Designing a minibinder for a polymerase beta nucleotidyltransferase domain-containing protein

The binder covers a mixed surface of helices, strands and loops, with exposed leucines, several acidic side chains and a tyrosine next to two prolines. That surface belongs to the target, a polymerase beta nucleotidyltransferase domain-containing protein from Candidatus Berkelbacteria. Every structure and every judgment of binding here is predicted, not measured.

Target sequence: MNLSQIKKKVIPILKSRQIAKAAIFGSYADRSSNKQSDIDILIDFGKNKHKKSLLDLIGLEQELTDATQTKVDLITYGSIYPPLKETIAKQQKTIL

Starting binder, 64 residues with three helices: MSVEEWVKMMAAEFAREVKEIVGRNGESAAPELFELFLRKLKRKGVPRKQLAKILELVLELLKQ

Computed backbone of the complex, before any changes:
Amino acid sequence: MNLSQIKKKVIPILKSRQIAKAAIFGSYADRSSNKQSDIDILIDFGKNKHKKSLLDLIGLEQELTDATQTKVDLITYGSIYPPLKETIAKQQKTIL
Amino acid sequence: MSVEEWVKMMAAEFAREVKEIVGRNGESAAPELFELFLRKLKRKGVPRKQLAKILELVLELLKQ
Repeated sequence: MNLSQIKKKVIPILKSRQIAKAAIFGSYADRSSNKQSDIDILIDFGKNKHKKSLLDLIGLEQELTDATQTKVDLITYGSIYPPLKETIAKQQKTIL
Repeated sequence: MSVEEWVKMMAAEFAREVKEIVGRNGESAAPELFELFLRKLKRKGVPRKQLAKILELVLELLKQ
């Protein structure tokens, strides 16, 4: 599944969940992915972040995995391990 | 933010979530939450040393 196909399946779900901002990073962003690679996605809940829990994140992660038929691994921008912030920022491909 | 500030923030956020979920669902919910949390951080490149520090802080916060 290529980046364009992933975006077509992922963006509608993110919009239905009122996600403010999202980007793909990792192997799908730098084109090093294979069939066993996870789809790494950064999201920002925006104004709703204070109402969102780890369980909400996991639930969304499962819905995206089902839609893409590929394991999706979600993190929020605040959860990025600080030494990796610059690397991820240069690598990421904005989708929302 | 510094790594130390980030470690404290992650621990505080997770401890709060554990307390809320355990309060609603019982203590039996806690092991799965810990496994999911640690697995997610490890997959995102957090070194084992930092994972250990986060876990230590979470356990301290849960004793309060």

How does V3I+K40M compare with the starting design? It underperforms in silico. The binder's Lys40, in helix 2, forms salt bridges with target Glu61 and Asp73 and hydrogen-bonds to the Leu74 backbone. Methionine trades these for packing on target Leu54, probably the main cost, although Ile3 in binder helix 1 also loses target Tyr81.

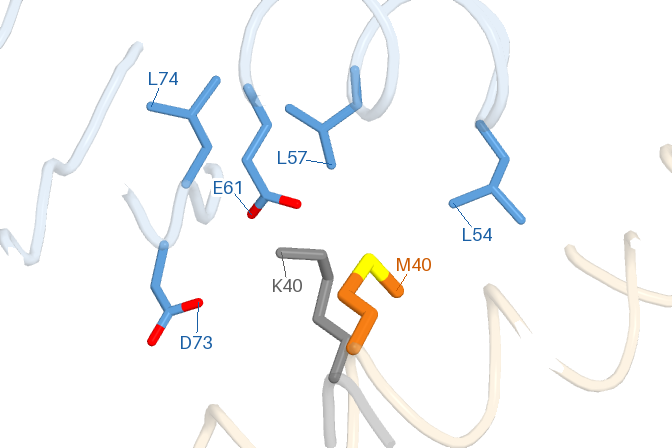
K40M, with the old side chain gray, the new one orange, and target residues including Glu61, Asp73 and Leu74 blue. Throughout, dashed lines are the polar contacts of just the one model drawn; the text follows the consensus of the predictions, so the two can differ.

What does M10L+K40Y do? This candidate underperforms by a wide margin, so the start remains the current lead. The binder's Met10 and Lys40 both touch the target beforehand, but the edited binder cannot be placed reliably, leaving no new contacts to interpret.

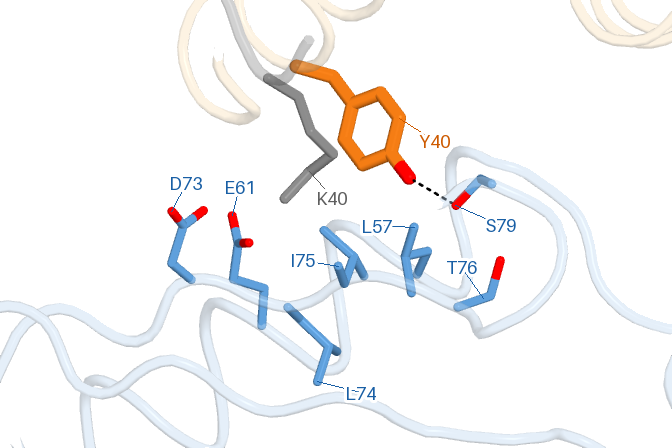
K40Y with target Glu61, Asp73, Leu74 and their neighbours.

How does E17L+I21V fare in helix 1? It outperforms the start and becomes the current lead. The binder's Leu17 gives up glutamate's hydrogen bond to the target Leu54 backbone but lies against Leu54, Leu55 and Ile58, while binder Val21 lets go of target Leu55. A nonpolar side chain plausibly suits this greasy patch better than a charged one.

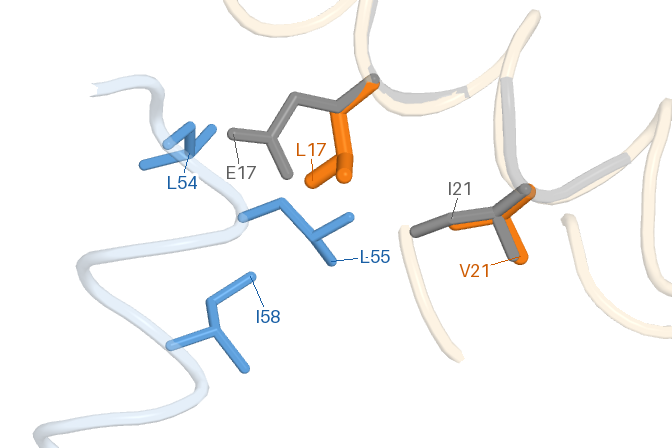
E17L+I21V by target Leu54, Leu55 and Ile58, with the old binder laid onto the new pose.

What comes of K44A+Q50D? It outperforms the current lead, and both edits carry forward. In binder helix 2, Ala44 surrenders salt bridges to target Asp40 and Asp73. In helix 3, Asp50 keeps the packing on target Tyr81 and adds a hydrogen bond to it. That bond, or less crowding of positive charge on helix 2, may outweigh the loss.

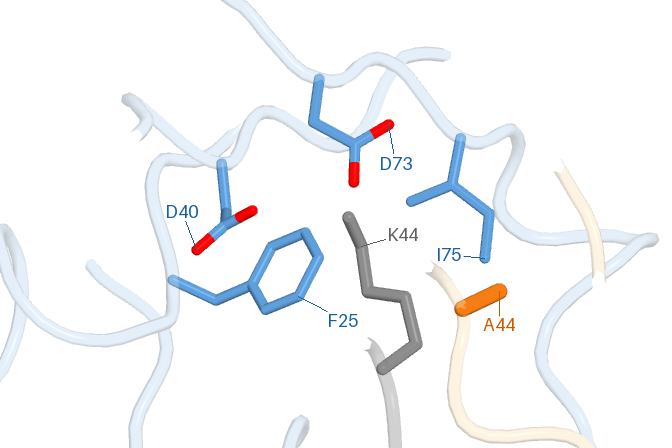
K44A with target Phe25, Asp40, Asp73 and Ile75.

Where does M10K+R43K+V46A land? It outperforms in silico and takes over as the current lead. The binder's Arg43 sits near the like charge of target Lys71, whereas Lys43 pairs with target Asp40 and Asp73 and rests on Phe25 and Ile75, a likely source of the gain. Binder Ala44 also acquires a backbone hydrogen bond with target Tyr81, while Lys10 and Ala46 only graze the target.

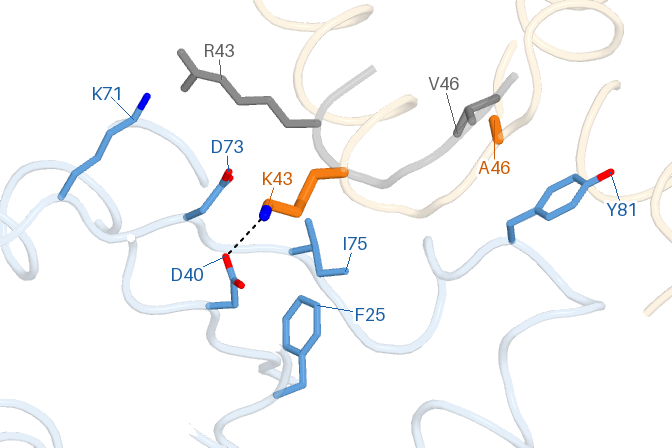
R43K+V46A with target Phe25, Asp40, Lys71, Asp73, Ile75 and Tyr81.

What is the effect of M1Q+E60Q? The candidate runs about level with the current lead and is not kept. The binder's first residue only brushes the area around target Pro82 in either form, and position 60 in helix 3 makes no lasting contact.

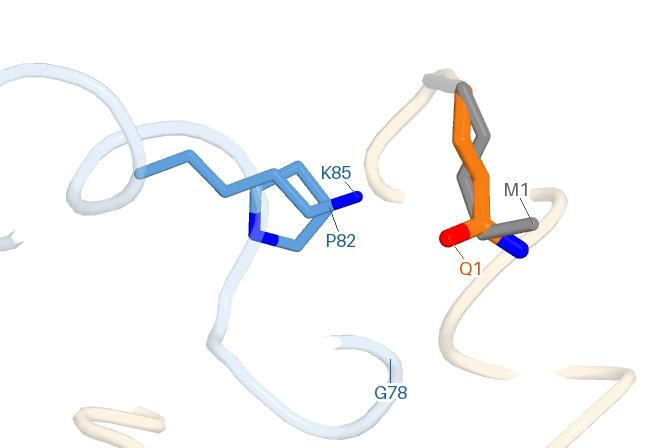
M1Q near target Gly78, Pro82 and Lys85.

And M1Q+L33F? This pair underperforms. In binder helix 2, Phe33 presses on target Leu54 and Leu55, which leucine only skims, but binder Leu17 loses Leu55. Since M1Q appears harmless in the previous candidate, the ring may be competing with Leu17 for room.

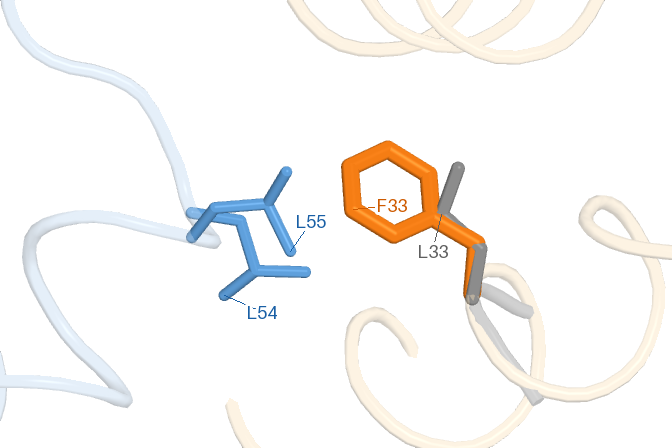
L33F beside target Leu54 and Leu55.

How does A12R+A52G perform? It roughly matches the current lead, which stays in place. These positions, in binder helices 1 and 3, have no consistent contact with the target before or after.

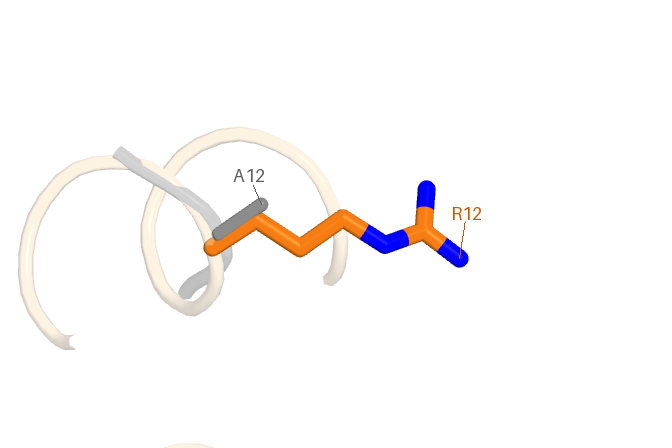
A12R, with no target residue near enough to draw.

What happens with M1V+R39K+A44D? It underperforms heavily. In binder helix 2, Lys39 fails to keep arginine's salt bridges to target Glu61 and Asp73. Binder Asp44 loses the backbone bond to target Tyr81 and brings negative charge near Asp73, and binder Lys43 loses its bridge to target Asp40. Together these probably spoil the charge match.

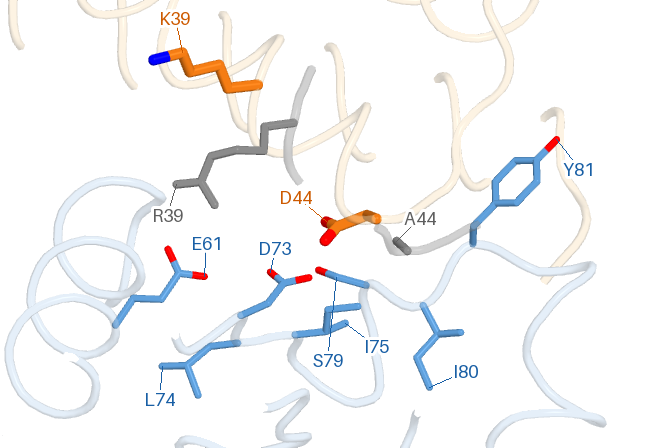
R39K+A44D with target residues including Glu61, Asp73, Ile75 and Tyr81.

How does K40I+G45F turn out? It falls far short of the current lead in silico. Isoleucine cannot make the salt bridges of the binder's Lys40, and phenylalanine adds bulk to a binder loop near target Tyr81 and Leu84. With no dependable pose, both explanations remain guesses.

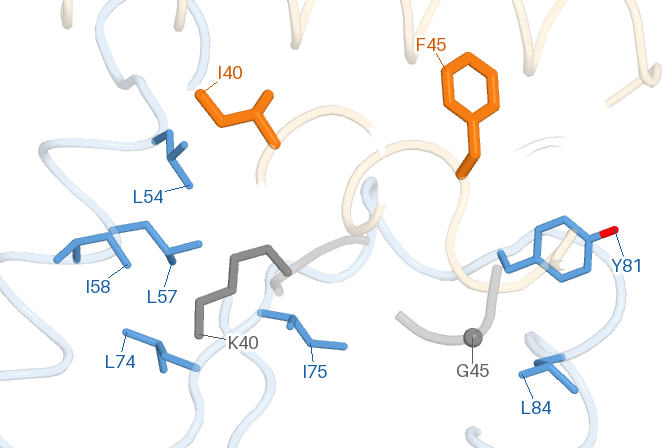
K40I+G45F laid onto the earlier design's pose, near target Leu57, Leu74, Tyr81 and Leu84.

What about L17I+L36Q+K43A? The candidate underperforms. Binder Ala43 cannot bridge to target Asp40 and Asp73, and binder Lys40 loses its Asp73 bridge too. Binder Ile17 retains only target Leu54, while binder Gln36 sets a polar side chain against target Ile58. Any of these could contribute.

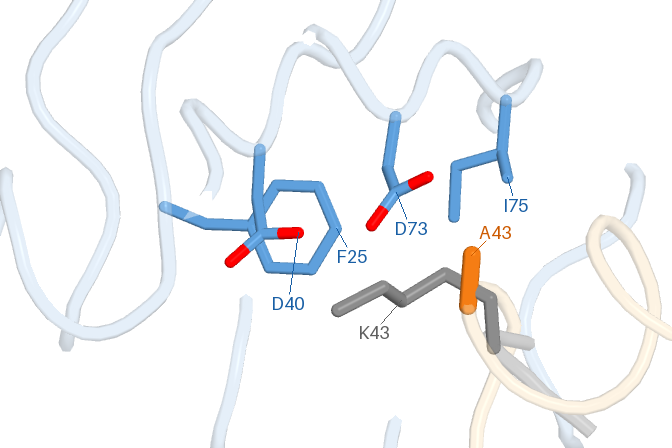
K43A with target Phe25, Asp40, Asp73 and Ile75.

What does K10M+F14M do in helix 1? It underperforms the current lead. The binder's Met10 settles against target Ser79, and Met14 loses a faint touch on target Leu54. These small shifts explain little, so the cost may be indirect: binder Leu17 loses target Ser53, and binder Lys43 its bridge to target Asp73.

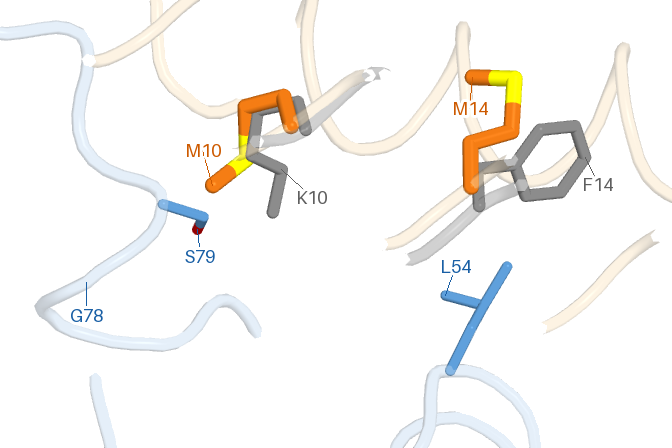
K10M+F14M with target Leu54, Gly78 and Ser79.

How does K40N+A44I compare? In silico, it underperforms. The binder's Asn40, short and neutral, keeps only the packing on target Leu54, suggesting that polarity alone cannot replace lysine. Binder Ile44 leans on target Tyr81 but loses the backbone hydrogen bond there.

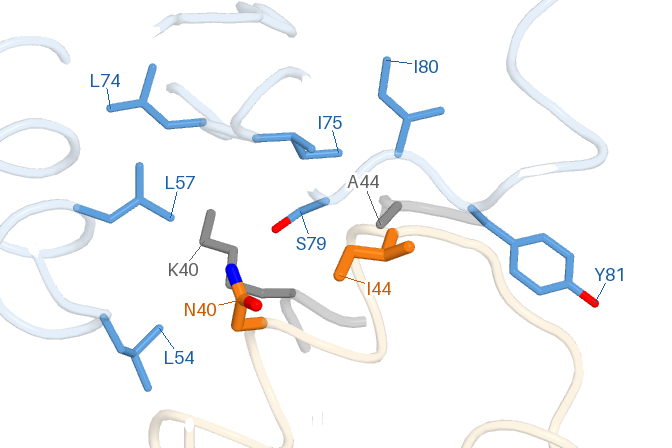
K40N+A44I with target residues including Leu54, Leu74 and Tyr81.

What follows from L17K+K43L+D50E? It underperforms by a large margin. Binder Leu43 covers the same target residues as lysine but forms no salt bridges. Binder Lys17 leaves the target's Leu54 and Leu55, and binder Glu50 loses the hydrogen bond to target Tyr81. The damage is probably spread across all three regions.

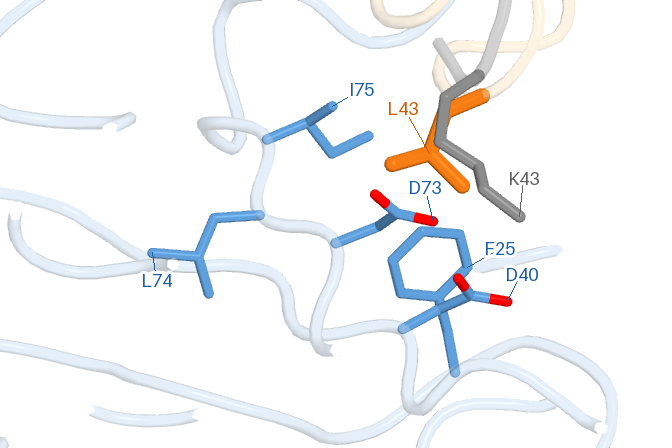
K43L with target Phe25, Asp40, Asp73, Leu74 and Ile75.

Where does L17F+P47A stand? It underperforms the current lead. Binder Phe17 still meets target Ser53, Leu54 and Leu55, and Ala47 in the binder's loop still meets target Tyr81, so the contacts do not explain the result. Losing proline's rigidity is one possibility.

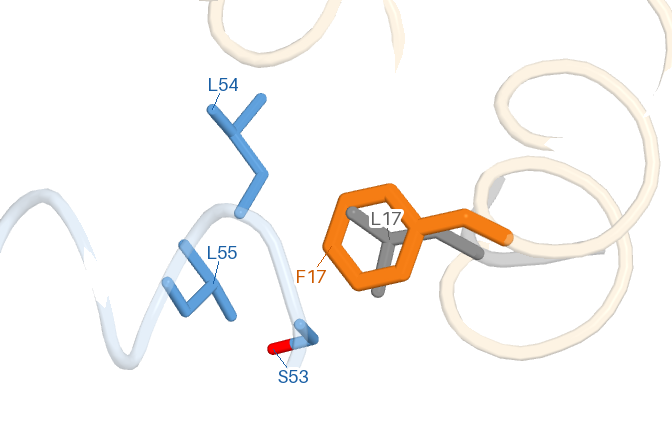
L17F against target Ser53, Leu54 and Leu55.

How does L33M+R39E fare? This candidate underperforms. Binder Glu39 finds a salt bridge with target Lys71 but forfeits arginine's bridges to Glu61 and Asp73, and binder Lys43 loses its bridge to target Asp40. Reversing the charge seems a poor trade beside these acids. Binder Met33 stays at the fringe of the interface.

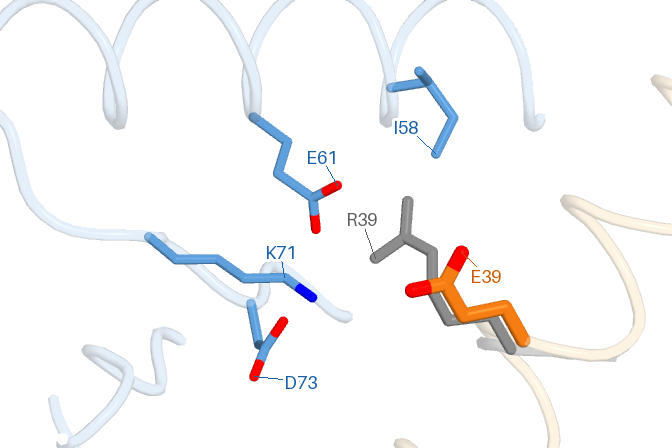
R39E with target Ile58, Glu61, Lys71 and Asp73.

What is the result of W6L+L36V+P47W? It underperforms severely. In the current lead, Trp6 of helix 1 hydrogen-bonds to the backbone of target Ser79 and Ile80 and lies against Tyr81 and Pro82. A leucine side chain cannot make those bonds, but with three edits and no trustworthy pose, the cause is uncertain.

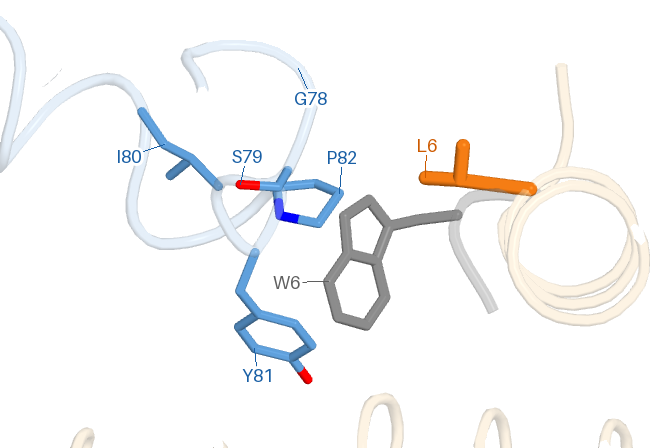
W6L laid onto the earlier design's pose, beside target Gly78 through Pro82.

What does F14Y+F37L+K40F bring? It greatly underperforms in silico. Binder Phe40 nestles against target Leu54, Leu57, Ile58 and Glu61, yet this apparently cannot repay lysine's lost salt bridges and hydrogen bond. Binder Leu37 packs against target Leu54, Tyr14 makes no regular contact, and binder Leu17 loses target Ser53 and Leu55, which may add to the cost.

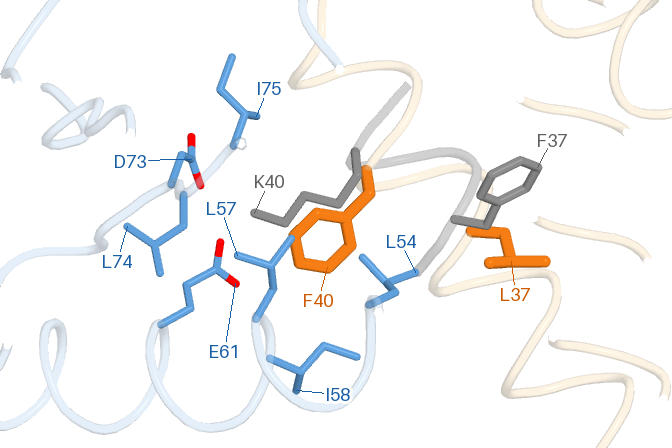
F37L+K40F with target residues including Leu54, Leu57, Ile58, Glu61 and Asp73.

The best design overall carries M10K+E17L+I21V+R43K+K44A+V46A+Q50D and far outperforms the start in silico, with a confidently predicted interface.

Its sequence: MSVEEWVKMKAAEFARLVKEVVGRNGESAAPELFELFLRKLKKAGAPRKDLAKILELVLELLKQ

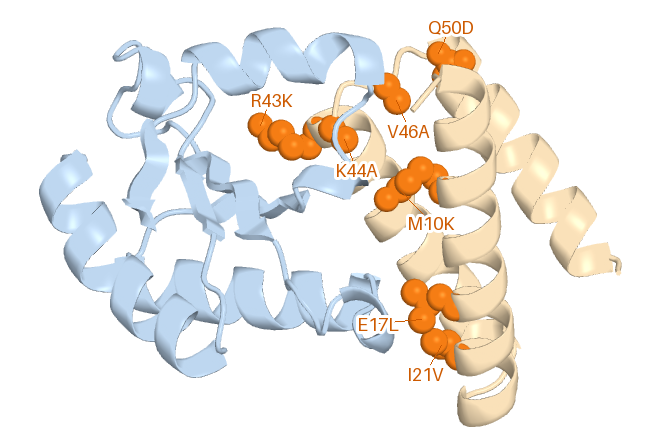
The whole final complex, with the target pale blue, the binder pale orange and side chains that differ from the start as orange spheres.

What does this target want from a binder? The predictions favor positive side chains along helix 2: Arg39 and Lys40 facing target Glu61 and Asp73, and Lys43 facing target Asp40 and Asp73. Every candidate that replaces Lys40 underperforms, though each also carries other edits. On the target's nonpolar helix, they favor binder Leu17 against Leu54 and Leu55, and binder Leu36 against Ile58. Around target Tyr81, they favor packing from the binder's Val3, Trp6 and Pro47, with hydrogen bonds from Trp6, Asp50 and the backbone of a small Ala44.

The predictions disfavor designs with acids at binder positions 39 or 44, uncharged residues at 40 or 43, a charge at 17 or a bulky ring at 33. Because the edits come in groups, each of these preferences is an inference.